# Side-chain preferences at the interface of a minibinder and a carrier domain

The target is a carrier domain-containing protein from Actinomycetes, possibly a single domain of it, with the sequence: MTETARERILTAVCEVLYIAESDLVDGDETDLRDLGLDSVRFTLLMKQLGLSQEAEMQSKLMDNFSIANWVRQLESST

The starting design is a 91-residue minibinder with the sequence: SNYENITPRELLELLKELYYDIIEEGIVDEEEVRELKRALKRLAREEPEELIEAIKEAKKEEPKEVVNFILIFIGFNAPSFSELLKKKLNQ

In silico complex, binder last:
Amino acid sequence: MTETARERILTAVCEVLYIAESDLVDGDETDLRDLGLDSVRFTLLMKQLGLSQEAEMQSKLMDNFSIANWVRQLESST
Amino acid sequence: SNYENITPRELLELLKELYYDIIEEGIVDEEEVRELKRALKRLAREEPEELIEAIKEAKKEEPKEVVNFILIFIGFNAPSFSELLKKKLNQ
Repeated sequence: MTETARERILTAVCEVLYIAESDLVDGDETDLRDLGLDSVRFTLLMKQLGLSQEAEMQSKLMDNFSIANWVRQLESST
Repeated sequence: SNYENITPRELLELLKELYYDIIEEGIVDEEEVRELKRALKRLAREEPEELIEAIKEAKKEEPKEVVNFILIFIGFNAPSFSELLKKKLNQ
């Protein structure tokens, strides 16, 4: 039942970008913009992750478009 | 295109509509997104100070989440202008 931050982020990314985990050519360091992330998909991801109202967190996620950064940011905010 | 002559304020109103289409309906009109990207790039090039002033007005008048989406859209689609904008908003 307990889902890690990585599992939440990976699930959301794969659903919104229509990709599989195997598409992450550099694993968690993969630049998601290479896989179709844009402003619209980023906004959908923020909704799915419950972050639509979290402007500072969104800014931190925009500093680096990798799952590794997003996990780091979300884990440090707890 | 439909948006080649829109003003900065008109661009921001259309971006607000796009945001609510995404959030409330899950709808993405890709042709409209392309036209809005083009309009943003034109305005950032041709009327950057007017665009900055319109954004400052939106920060006062619009919900925080709408302003945040506008800033995200600019960050993805006009990154050089986004950096200028960040400096101007922090003055």

The site centres on a helical stretch of the target from Ser39 to Lys47, preceded by the loop residues Leu37 and Asp38. Target Arg33, Ala55, Gln58 and Met62 contribute from helices, and Ser52, Gln53 and Phe65 from loops. The binder meets this surface with helices 1, 2 and 4 and the loop after helix 1.

All structures and effects on binding described here come from computation rather than experiment. Each design is made from, and compared with, the parent sequence, meaning the best design up to that point.

## Helix 1 and the surrounding contacts

The first design has asparagine in place of Tyr19, a helix 1 residue that rests against target Thr43. The model suggests that this mutation leaves affinity about where it was. Asn19 only grazes Thr43, while binder Ile23 gains contact with that threonine and binder Asn68 loses its hydrogen bond to target Gln58. The aromatic ring seems dispensable, perhaps because Ile23 compensates. The parent sequence keeps Tyr19.

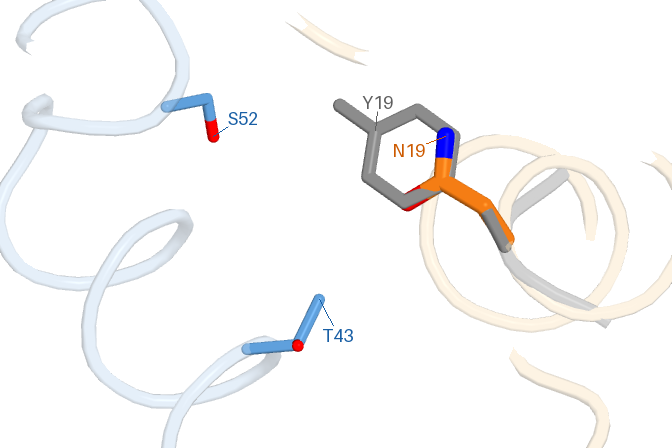
Asparagine (orange) in place of Tyr19 (gray), with target Thr43 and Ser52 (blue). Only one of the repeated predictions is pictured each time, with dashes for its possible hydrogen bonds; a bond that most other predictions lack is treated as absent in the text.

The next design combines methionine in place of Tyr19, glutamate in place of Val28, and leucine in place of both Glu30 and Glu65. The original residues respectively touch target Thr43, lie against Val40, form a salt bridge with Arg41 and hydrogen-bond to Gln53. Against the parent sequence, these mutations are predicted to make a far poorer binder, and they are discarded. No reliable bound arrangement emerges. Lost polar pairings and a charge beside a hydrophobic residue are plausible causes, but cannot be separated.

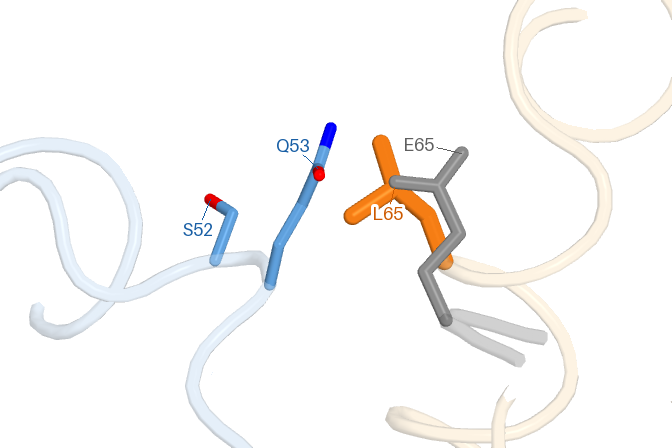
Leucine in place of Glu65, with target Ser52 and Gln53.

Tryptophan in place of Ile23 alters a residue that leans on target Lys47 and hydrogen-bonds to it through the binder's backbone. Predicted affinity falls sharply, so Ile23 stays. The backbone bond survives, but the packing against Lys47 does not, suggesting that the broad, rigid indole fits poorly along the lysine's hydrocarbon stem.

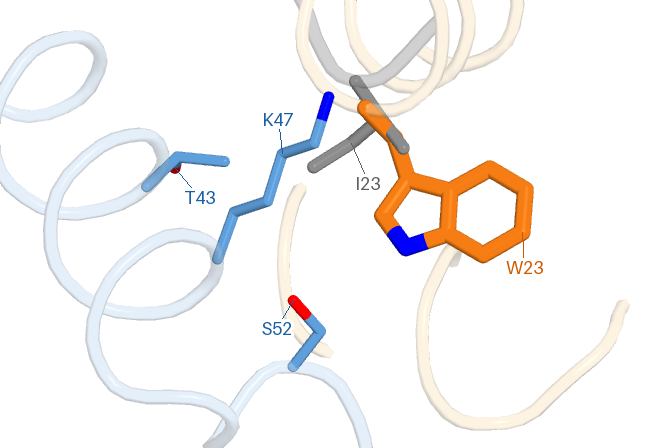
Tryptophan in place of Ile23, with target Thr43, Lys47 and Ser52.

## Helix 4 and its neighbours

Another design carries arginine in place of Glu30, valine in place of Phe69, tyrosine in place of Phe73 and aspartate in place of Phe76. In the parent sequence, Glu30 pairs with target Arg41, Phe69 covers Thr43 and Phe73 brushes Ser39. Phe76 nestles among target Arg33, Leu37, Asp38, Ser39, Phe42, Met62 and Phe65. The variant's modelled hold is far looser, and it is set aside. The binder cannot be placed with confidence. Charge repulsion near Arg41 and Asp38 could contribute, as could the loss of hydrophobic surface.

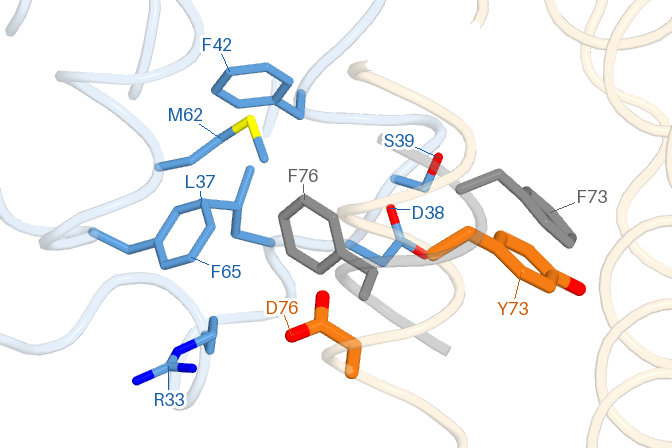
Aspartate in place of Phe76 and tyrosine in place of Phe73, with target residues including Asp38, Ser39 and Phe42.

Leucine in place of Phe73 changes only the residue that brushes target Ser39. The predicted grip is looser than before, and Phe73 is retained. Leu73 makes fuller contact with Ser39, yet binder Phe76 loses touch with target Leu37. The ring at position 73 may therefore help to position its neighbour, despite making little contact itself.

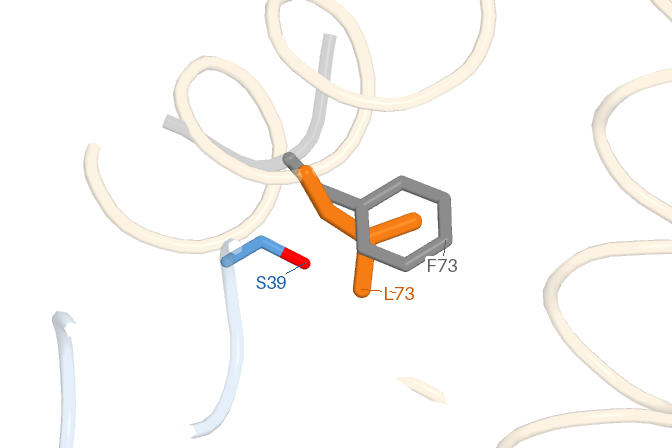
Leucine in place of Phe73, with target Ser39.

The following design has tyrosine in place of Ile22, which contacts target Val40 and Leu44, glutamine in place of Glu65, the partner of Gln53, and asparagine in place of Phe76, in the pocket around target Phe42. The model suggests a much lower affinity, and none is kept. Tyr22 now meets Val40 and Thr43, and Gln65 moves to target Ala55. Asn76 touches Asp38 and hydrogen-bonds to the Leu37 backbone, without reaching Phe42, Met62 or Phe65. Binder Lys64 and Asn68 find new contacts, while the Glu30 salt bridge and the contact of binder Val33 with Val40 disappear. The binder appears to have shifted, with new polar bonds failing to repay the losses.

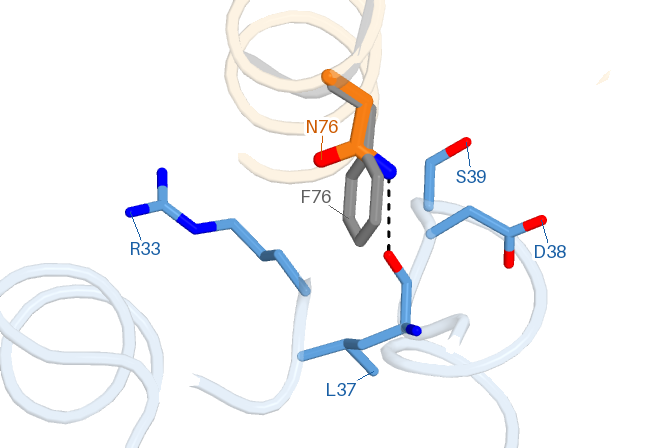
Asparagine in place of Phe76, with the old binder laid onto the new pose beside target Arg33, Leu37, Asp38 and Ser39.

Valine in place of Asn68 replaces a side chain that sits against target Ala55 and hydrogen-bonds to Gln58. It is predicted to make a poorer binder than the parent sequence, which stands. Val68 touches both residues, and binder Ile23 gains contact with Thr43, but the hydrogen bond is gone. The amide of Gln58 probably prefers a polar partner.

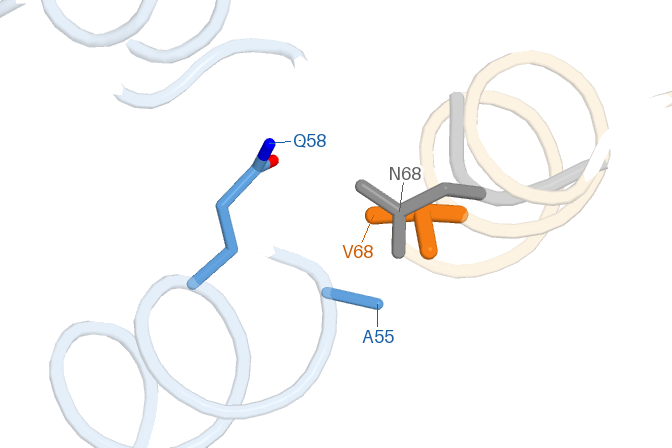
Valine in place of Asn68, with target Ala55 and Gln58.

Glycine in place of Glu65 changes the residue that both lies against target Gln53 and hydrogen-bonds to it. Computed affinity falls, and the mutation is dropped. Gly65 makes no lasting contact with the target. The missing interaction is the likely cause, although glycine's flexibility may also destabilise helix 4.

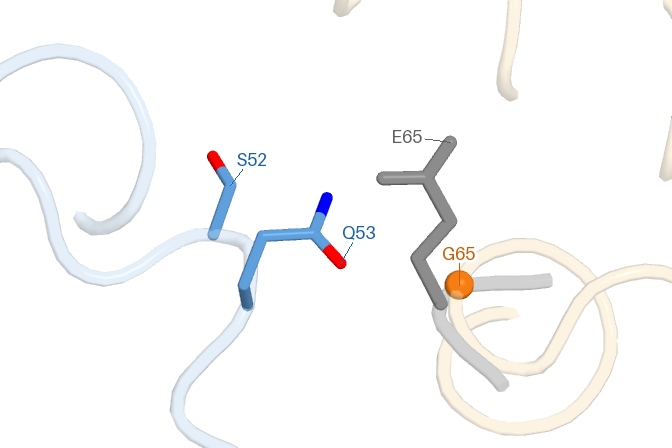
Glycine in place of Glu65, with target Ser52 and Gln53.

The next design has threonine in place of Ile22, phenylalanine in place of Ile72 and tryptophan in place of Phe76. Ile22 contacts target Val40 and Leu44, while Ile72 shares Ser39, Phe42 and Met62 with Phe76. Judged against the parent sequence, the predicted hold is far looser, and the design is abandoned. Thr22 keeps only Leu44, Phe72 preserves the old contacts, and Trp76 loses Phe42 and Met62. Other binder residues gain contacts at Val40 and Arg41, but Asn68 parts from Ala55 and Gln58. The larger side chains may prop helix 4 away from the target, though no single mutation can be blamed.

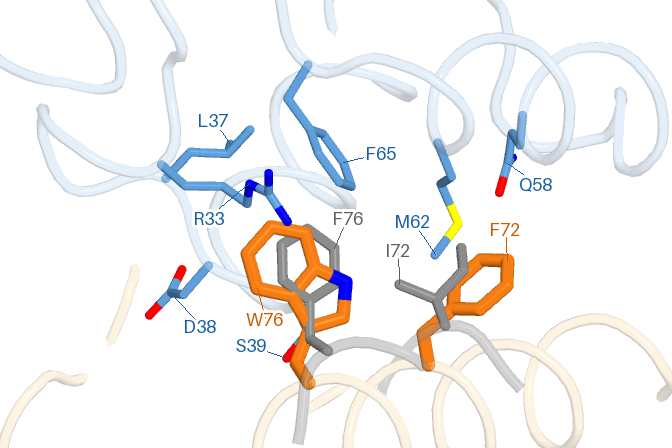
Tryptophan in place of Phe76 and phenylalanine in place of Ile72, with target residues including Ser39, Gln58, Met62 and Phe65.

Isoleucine in place of Phe76 isolates the position in the pocket lined by target Phe42, Met62 and Phe65. The expected grip is looser than before, so Phe76 remains. Ile76 reaches only Asp38. Elsewhere, binder Tyr19 and Asn68 gain hydrogen bonds to the target backbone at Ser52 and Ala55, and Ile23 trades packing against Lys47 for Thr43. A short, branched side chain apparently cannot span the pocket as the phenyl ring does.

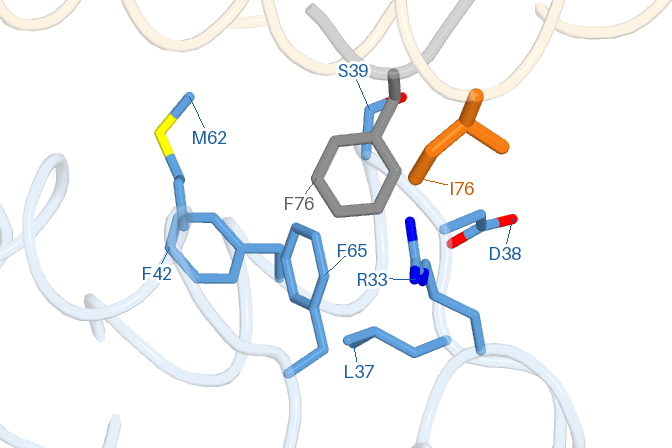
Isoleucine in place of Phe76, with target residues including Asp38, Phe42, Met62 and Phe65.

## Around target Gln53 and Arg41

Aspartate in place of Glu65 shortens the partner of target Gln53 by a methylene group while keeping its charge. The model suggests that this leaves affinity higher than before, and the design becomes the parent sequence. Asp65 keeps both the hydrogen bond and the packing, while binder Ile23 loses its backbone bond to Lys47 and Phe76 loses Leu37. These contacts do not explain the gain, although a shorter side chain might give up less freedom on binding.

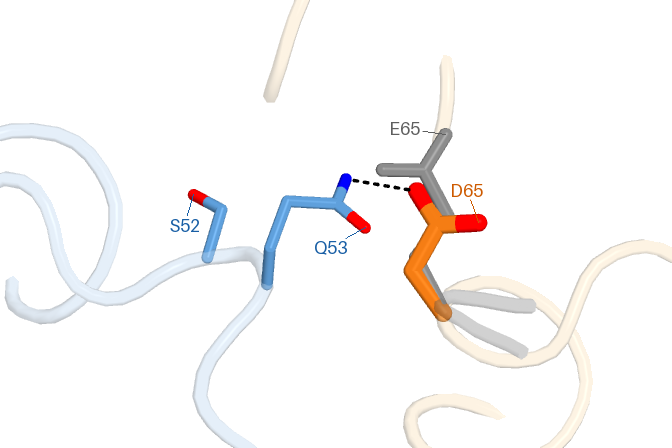
Aspartate in place of Glu65, with target Ser52 and Gln53.

On this background come phenylalanine in place of Ile22, glutamine in place of Glu30 and asparagine in place of Phe69. Ile22 here contacts target Val40, Thr43 and Leu44, Glu30 pairs with Arg41, and Phe69 covers Thr43. The result is predicted to be a far poorer binder and is not carried forward. No dependable complex is obtained. Crowding at position 22, lost charge pairing and reduced cover over Thr43 are all possible reasons.

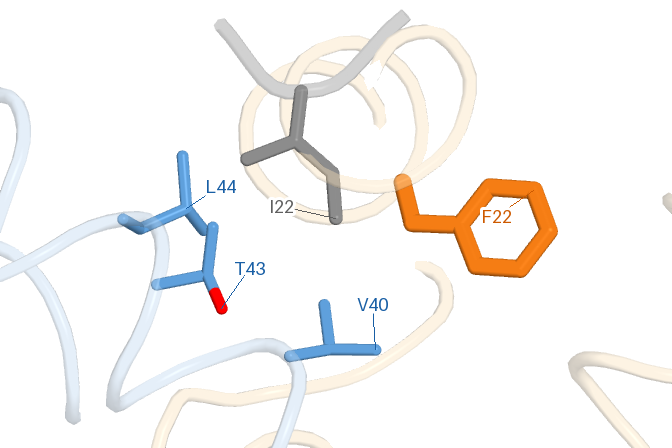
Phenylalanine in place of Ile22, with the variant laid onto the earlier design's pose beside target Val40, Thr43 and Leu44.

Tyrosine in place of Glu30 changes only the residue that forms the salt bridge with target Arg41. Predicted affinity falls, and Glu30 is kept. Tyr30 hydrogen-bonds to Arg41, and both the Ile23 backbone bond to Lys47 and the Phe76 contact with Leu37 return. A neutral hydrogen bond thus seems an inadequate substitute for pairing the arginine with a negative charge.

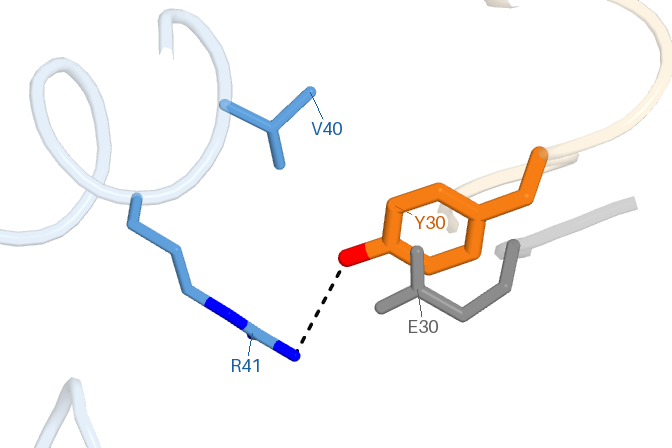
Tyrosine in place of Glu30, with target Val40 and Arg41.

## The interface margins and helix 1

Another design has aspartate in place of Glu25 in the loop, with valine in place of Leu71 and serine in place of Gly75 in helix 4. None of the original residues contacts the target consistently. The modelled hold is firmer, and all three mutations enter the parent sequence. Ser75 just grazes target Met62, Asp25 and Val71 make no persistent contact, and binder Ile23 regains its backbone bond to Lys47. A subtle adjustment of the binder's shape may be responsible, but the contacts do not single out a mutation.

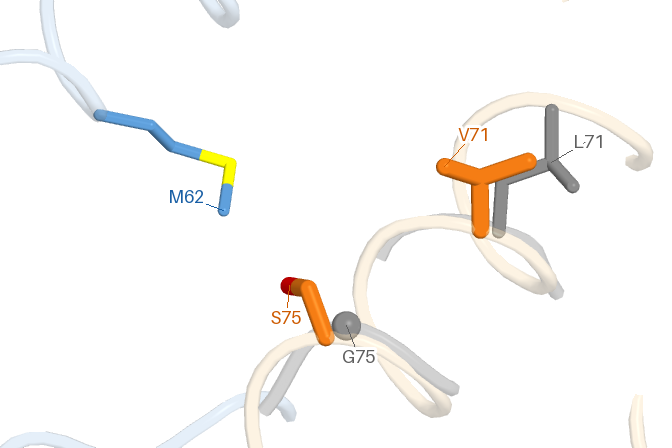
Serine in place of Gly75 and valine in place of Leu71, with target Met62.

The next design combines alanine in place of Asp21 and methionine in place of Ile23 in helix 1, glutamine in place of Glu49 in helix 3, and lysine in place of Glu83 in helix 5. Of these, only Ile23 engages the target, through its backbone bond to Lys47. The predicted grip is tighter than before, and all four are carried forward. Met23 keeps that bond and lies against target Lys47 and Ser52, while the others still make no sustained contact. Flexible methionine may fit where tryptophan does not, but the binder also becomes less negative, and the effects cannot be disentangled.

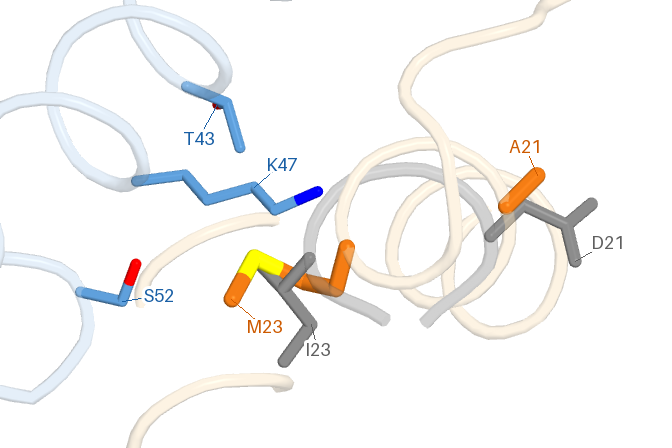
Methionine in place of Ile23 and alanine in place of Asp21, with target Thr43, Lys47 and Ser52.

Leucine in place of Ile22 moves the branch point of the side chain facing target Val40, Thr43 and Leu44. The model suggests that affinity stays about level, and Ile22 is retained. Leu22 touches the same residues, so this patch appears to accept either aliphatic shape.

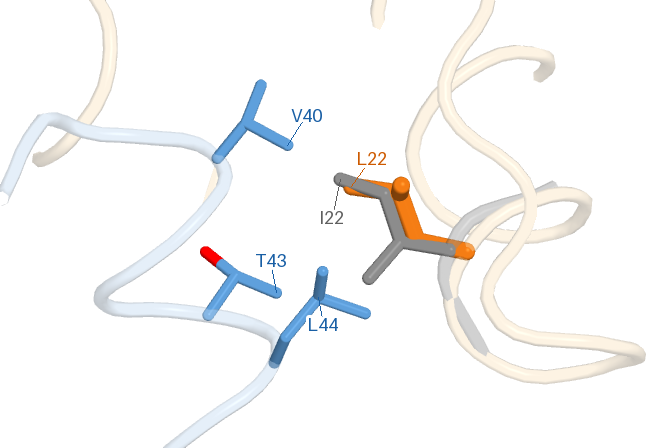
Leucine in place of Ile22, with target Val40, Thr43 and Leu44.

## The interface as a whole

The best design carries Ala21, Met23, Asp25, Gln49, Asp65, Val71, Ser75 and Lys83. It is predicted to bind far better than the starting design, with a confidently modelled interface, and its sequence is: SNYENITPRELLELLKELYYAIMEDGIVDEEEVRELKRALKRLAREEPQELIEAIKEAKKEEPKDVVNFIVIFISFNAPSFSKLLKKKLNQ

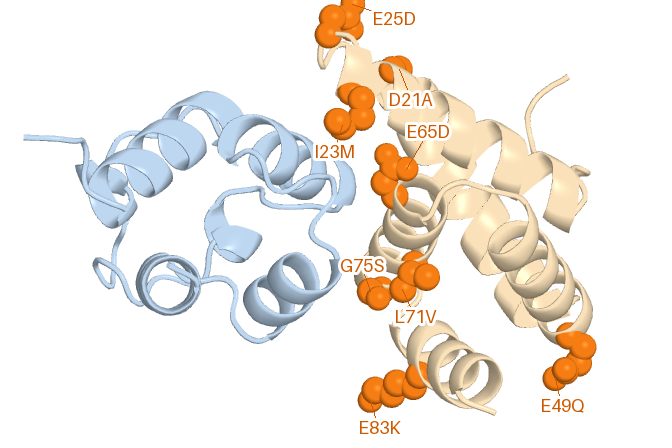
The final complex, with the target in pale blue, the binder in pale orange and side chains that differ from the start as orange spheres.

The predictions favour a hydrophobic centre. Binder Phe76 occupies the pocket formed by target Phe42, Met62 and Phe65, with Ile72 beside it and Phe73 in apparent support. Binder Ile22, Val28, Val33 and Phe69 cover the patch of target Val40, Thr43 and Leu44. Leucine is tolerated at position 22 and asparagine at 19, while methionine at 23 is favoured as part of a combination.

Around this centre, they favour matched polar partners: glutamate at 30 for target Arg41, aspartate at 65 for Gln53 and asparagine at 68 for Gln58. Binder Asn77 also hydrogen-bonds to target Ser39 in the final model, although its contribution is untested. The predictions argue against tryptophan at 23, leucine at 73, replacing the phenyl ring at 76, and giving up the charge at 30 or the side-chain hydrogen bonds at 65 and 68.